# Side-chain substitutions in a minibinder against a bacteriophage head-tail adaptor

The starting design was a 63-residue minibinder that laid its first helix across a bacteriophage head-tail adaptor from Eubacteriales. All structures and effects described here came from computational prediction, and none was confirmed by experiment.

Target sequence: MINKEKIKAKVKKAIKKLPSQAVVKRAYTNDFGEKSDLLELVCELEGLYHESNNQYSQNITLQNKAEVIKGKNIYFLIAYDETAKLIQKDDYIYINGYKYQIKDLGNVNKMDIYMDMRLQEVSYNE

Starting binder sequence: SMSPDQLRQLSIAEELRLIVLEARLEAGGRLSEEDWRFVRAAYRLFPRELAELFREIYRKANQ

Binder Ile12, Leu16, Ile19 and Ala23 formed a nonpolar ridge along a target helix bearing Ile7, Lys10, Val11, Ala14 and Lys17. Near the start of helix 1, binder Gln6, Gln9 and Ala13 met the target strand from Tyr49 to Glu51, while farther along, binder Val20 rested against target Met111, Ile113 and Tyr114. Helix 2 touched the target through binder Ala41.

Each design below was compared with the baseline, meaning the best design up to that point.

## The face of helix 1 and the edge of helix 2

The Ile12Tyr design scored far below the baseline. Isoleucine had fitted among target Ala14, Lys17 and Leu48, where helix meets strand, and with tyrosine the binder could not be placed reliably. The aromatic ring was probably too large for this space.

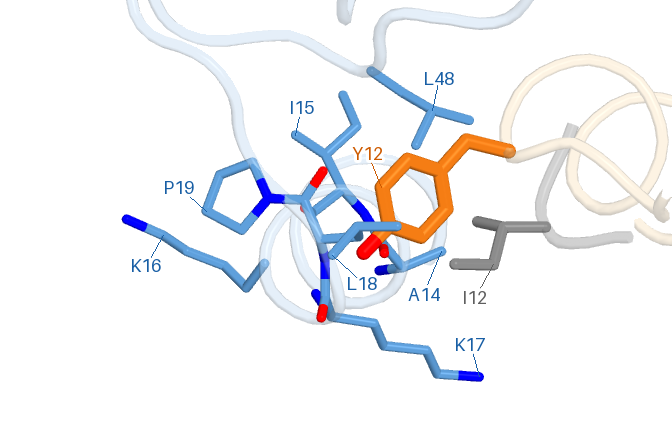
Ile12Tyr laid onto the baseline pose near target Ala14, Lys17 and Leu48, with the old side chain gray, the new one orange and target residues blue. Here and below, any dashes link polar atoms that lie close in one sampled model; a bond that most other predictions lack is treated as absent in the text.

Ile12Pro, at the same position, also fell far below the baseline. No dependable binding arrangement replaced the isoleucine's packing. Proline lacks the amide hydrogen needed for a helical hydrogen bond, so it may have distorted helix 1 as well as removing nonpolar surface.

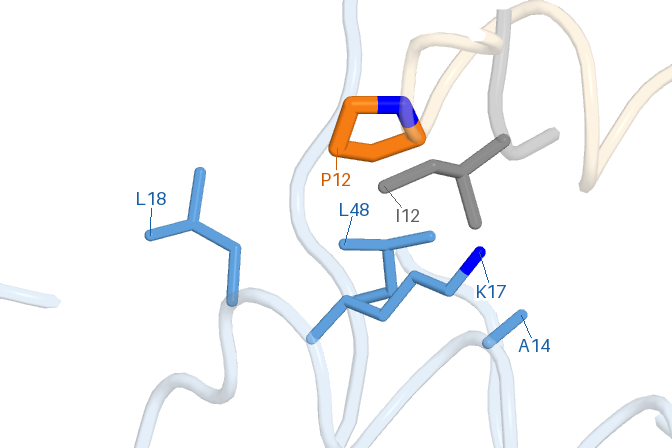
Ile12Pro beside target Ala14, Lys17, Leu18 and Leu48.

Arg8Lys put the design far below the baseline. Arginine had donated a hydrogen bond to the backbone of target Lys17, whereas the lysine variant's position was uncertain. Since both residues are positive, arginine's longer reach or branched hydrogen-bonding group may have mattered in this setting.

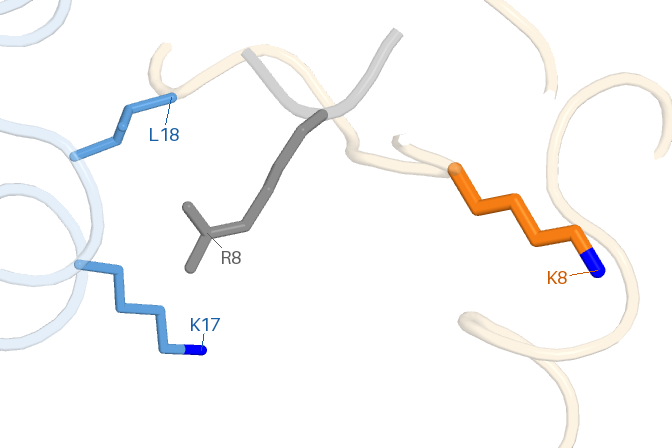
Arg8Lys laid onto the baseline pose near target Lys17 and Leu18.

In helix 2, Ala41Lys scored below the baseline. Alanine had lain against target Tyr56, and the variant gave no trustworthy complex. A long, charged side chain plausibly suited this close approach less well than a methyl group.

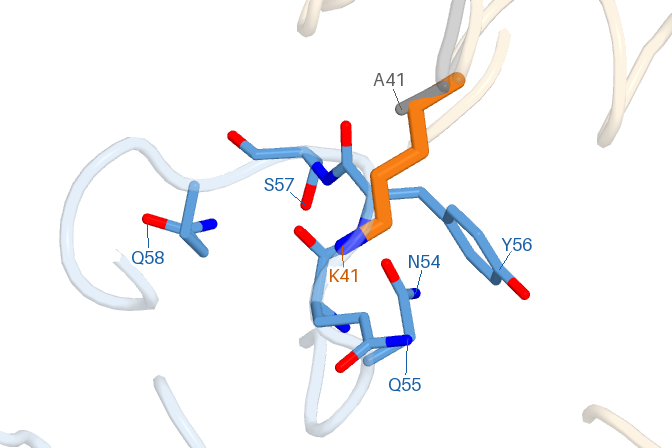
Ala41Lys laid onto the baseline pose beside target residues Asn54 to Gln58.

With Leu16Tyr, the design came out far below the baseline. Leucine had occupied a hydrophobic patch made by target Val11, Ala14 and Leu77. Tyrosine left the docking unresolved, perhaps because the patch could accommodate neither its ring nor its polar hydroxyl.

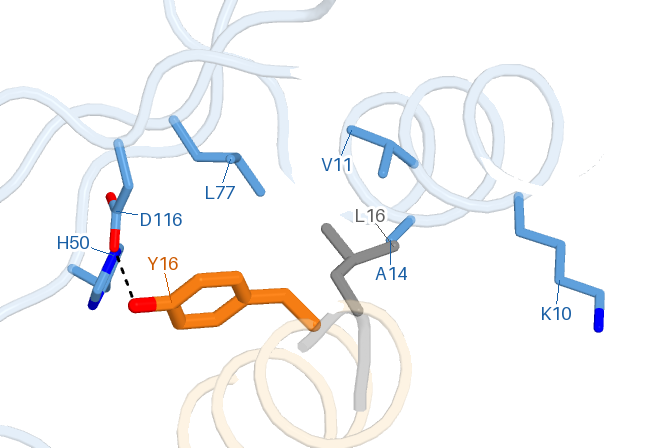
Leu16Tyr among target Val11, Ala14, His50 and Leu77.

Ile19Ala scored below the baseline. Isoleucine had covered target Ile7 and Lys10, and the alanine variant had no well-defined placement. Truncation probably removed useful packing, which even a lysine can offer through its hydrocarbon stem. The starting design therefore remained the baseline.

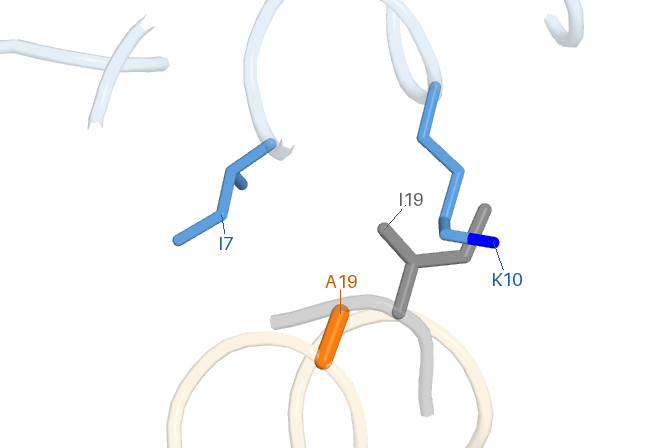
Ile19Ala opposite target Ile7 and Lys10.

## The middle turns of helix 1

Glu14Ala scored above the baseline and was carried forward. Glutamate had made no consistent target contact, and alanine only grazed target Ile60. Elsewhere, binder Gln9 gained a hydrogen bond to the backbone of target Glu51. So light a touch hardly explains the result; alanine's preference for helices, or the removal of charge near a hydrophobic residue, may have helped.

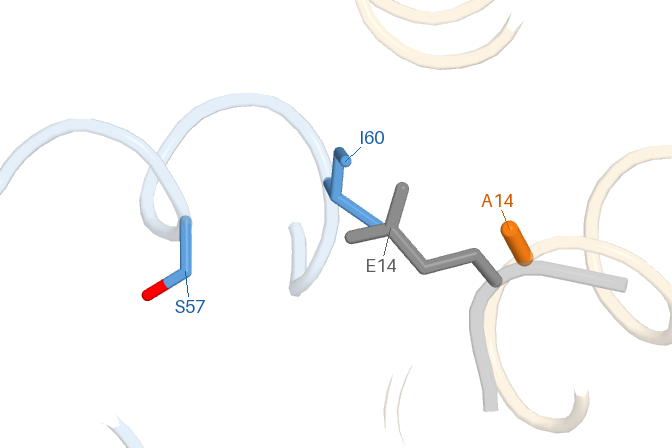
Glu14Ala near target Ser57 and Ile60.

Ile12Tyr, repeated on this new baseline, scored far below it. Isoleucine now touched target Leu18 as well as Ala14, Lys17 and Leu48, and tyrosine again yielded no reliable complex. The substitution at binder position 14 had apparently made no room for a ring here.

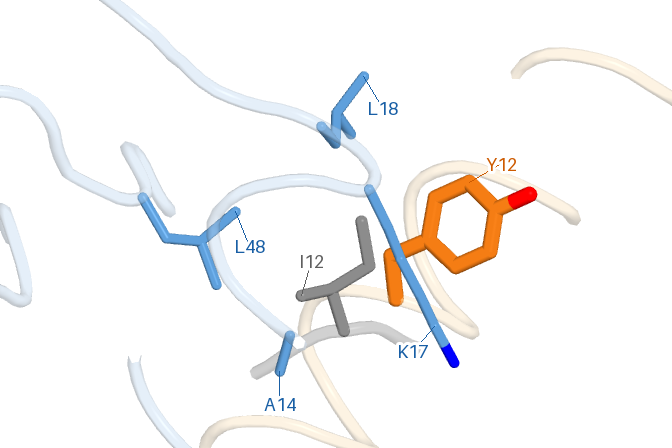
Ile12Tyr in the Glu14Ala background, with target Ala14, Lys17, Leu18 and Leu48.

## Along the target's loop and strands

Arg24Glu lifted the design above the baseline and was kept. Arginine, late in helix 1, had only brushed target Ile2 and Met111, but glutamate formed a salt bridge with Lys110 in a target loop. Reversing the charge probably made this end of the helix a better match for the nearby lysine.

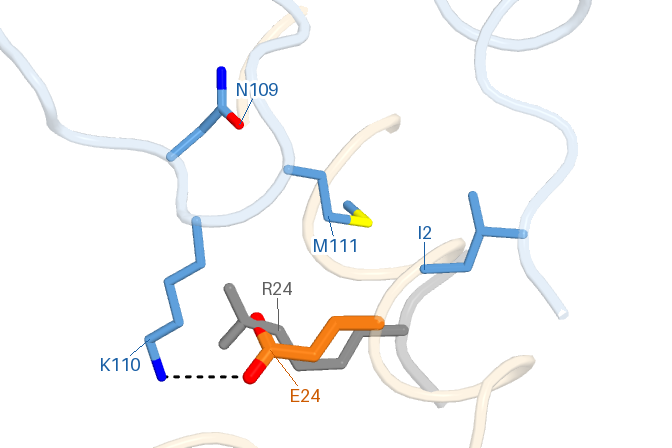
Arg24Glu beside target Ile2, Asn109, Lys110 and Met111.

The Gln9Arg design scored above the baseline and replaced it. Glutamine had lain against target Tyr49 and His50 and hydrogen-bonded to the backbone of Glu51. Arginine instead packed against target Leu18 and His50 and bonded to the backbone of Tyr49. Its long stem and polar tip seem suited to a site offering both nonpolar surface and exposed backbone.

Other contacts shifted too. Binder Met2 reached target Ser52, while target Tyr114 gained packing from binder Leu16 and a hydrogen bond from the backbone of binder Arg17. Binder Ile12 left target Leu18, and target Lys17 lost both its hydrogen bond from binder Arg8 and its salt bridge with binder Glu15. Those polar links were evidently dispensable here.

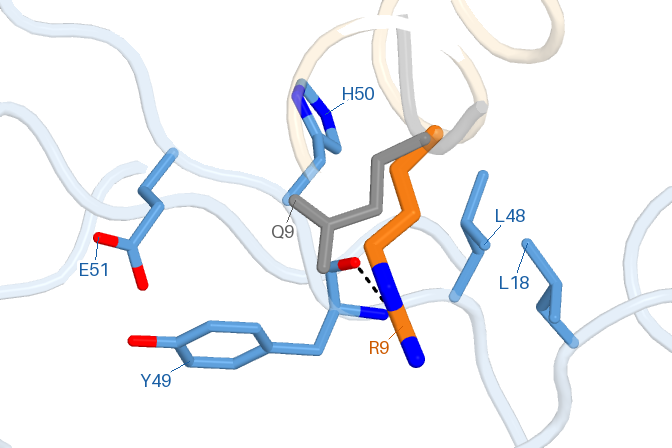
Gln9Arg with target Leu18 and the strand from Leu48 to Glu51.

Leu16Val also came in above the baseline and was retained. Valine kept leucine's contacts with target Val11, Leu77 and Tyr114 but gave up Ala14. Binder Ile12 regained target Leu18, binder Val20 regained target Ile113, and the salt bridge from binder Glu15 returned. In exchange, binder Arg17 and Glu24 lost hydrogen bonds to target Tyr114 and Asn109, respectively, and binder Ala23 left target Ile2. Together with the tyrosine result, this suggests a tight site where a smaller hydrophobic residue lets the helix settle better.

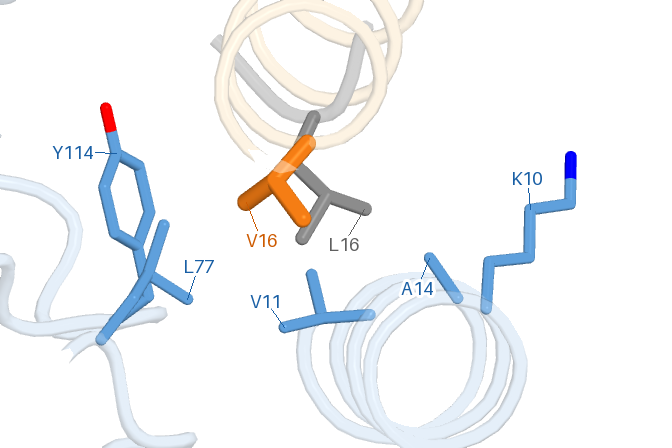
Leu16Val among target Val11, Ala14, Leu77 and Tyr114.

Ala27Arg scored about level with the baseline and was not adopted. At the end of helix 1, alanine had touched target Ile2, whereas arginine reached Met111. Binder Glu24 lost its own contact with that methionine, and binder Met2 picked up target Asn54. The exchanges appear to have balanced out.

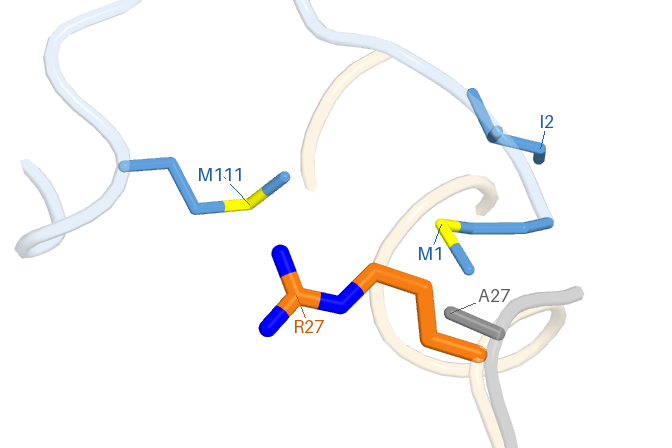
Ala27Arg near target Met1, Ile2 and Met111.

Arg17Gln left the score essentially unchanged, so arginine stayed. It had hydrogen-bonded to the backbone of target Ile60 and rested on Leu62, while glutamine merely skimmed target Tyr114. Contacts from binder Leu10 to target Ile60 and from binder Glu24 to target Met111 also disappeared. The contacts do not explain why these losses cost so little.

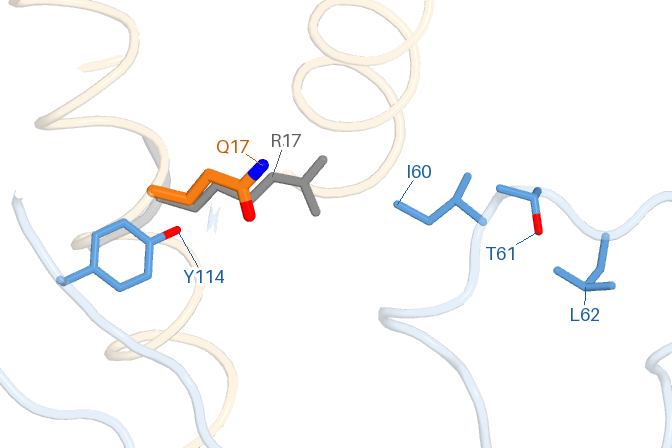
Arg17Gln with target Ile60, Thr61, Leu62 and Tyr114.

## Opposite the target's N-terminal helix

Ile12Val scored roughly on a par with the baseline and was not carried forward. Valine held on to target Ala14, Lys17 and Leu48, but neither it nor binder Arg8 reached target Leu18. The backbone of binder Ser1 gained a hydrogen bond to target Asn53. Unlike tyrosine or proline, a smaller branched residue seemed to preserve the packing that mattered.

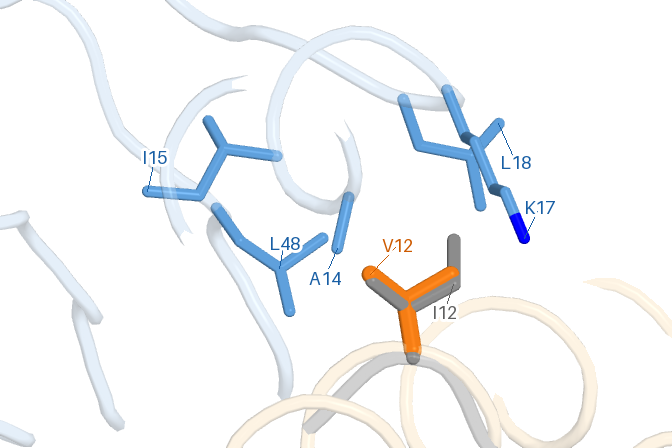
Ile12Val beside target Ala14, Lys17, Leu18 and Leu48.

Ala23Leu dropped the design below the baseline and was set aside. Leucine kept alanine's contact with target Ile7 and added Met111, and binder Ile19 also gained contact with that isoleucine. At the other end, however, binder Met2 and Gln6 lost packing against target Ser52 and Glu51, respectively. The added bulk may have tilted the helix, buying local contacts at the expense of distant ones.

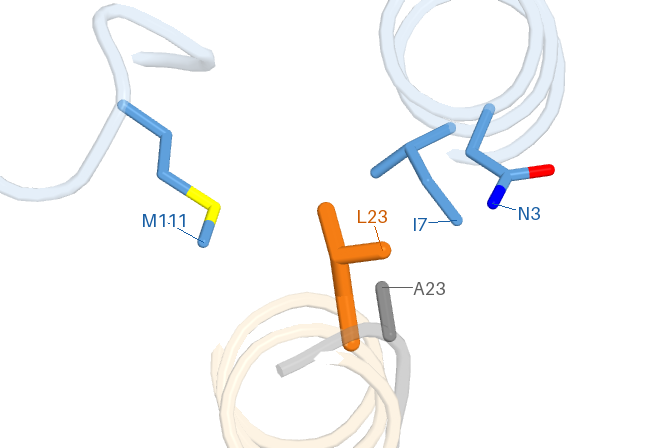
Ala23Leu near target Asn3, Ile7 and Met111.

Glu15Arg scored about the same as the baseline and was not kept. Glutamate had touched target Ala14 and formed a salt bridge with Lys17, whereas arginine placed a positive charge near that lysine. The contacts alone would suggest a penalty. Possibly these flexible side chains were exposed enough for water to screen their charges.

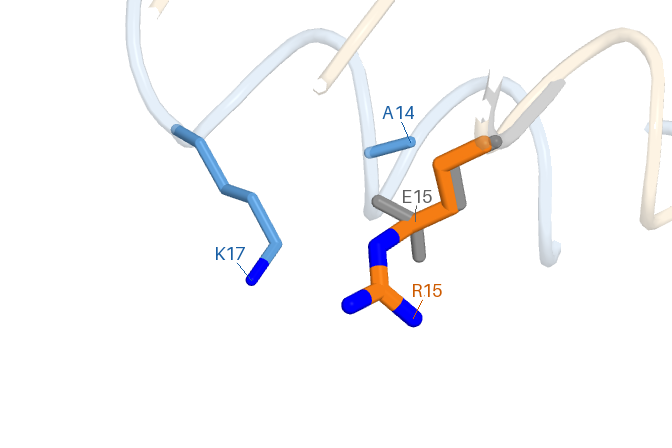
Glu15Arg opposite target Ala14 and Lys17.

## The interface as a whole

The best design combined Gln9Arg, Glu14Ala, Leu16Val and Arg24Glu. It scored far above the starting design, and its interface was predicted with confidence.

Final binder sequence: SMSPDQLRRLSIAAEVRLIVLEAELEAGGRLSEEDWRFVRAAYRLFPRELAELFREIYRKANQ

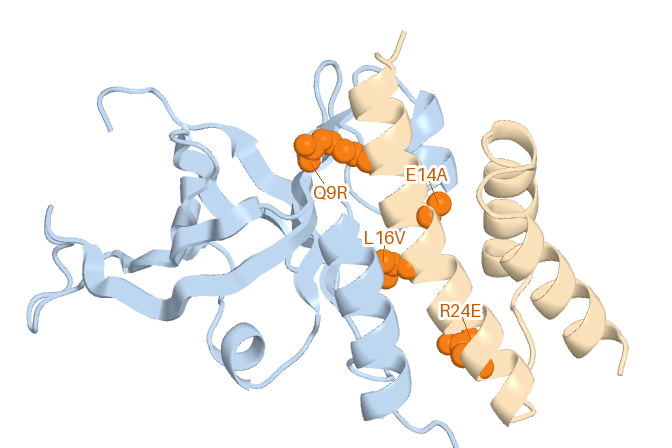
The whole final complex, with the target pale blue, the binder pale orange and the side chains that differ from the start shown as orange spheres.

Against this target, the predictions favored a helix with a compact aliphatic face. That meant isoleucine or valine at binder position 12, valine at 16 against target Val11, Leu77 and Tyr114, isoleucine over alanine at 19, and alanine over leucine at 23. Binder Val20 extended this face, and binder Leu10, Phe38 and Leu45 gathered around target Ile60, although these residues were never varied.

Around the hydrophobic center, the predictions favored arginine at binder position 9, reaching the target's strand backbone, and arginine over lysine at 8. Alanine was preferred to glutamate at 14, and glutamate to arginine at 24, though the salt bridge to target Lys110 was absent from the final model. Binder positions 15, 17 and 27 tolerated the substitutions tried. For predicted binding, the changes to avoid were tyrosine at 12 or 16, proline at 12, truncation at 19, lysine at 8 or 41, and added bulk at 23.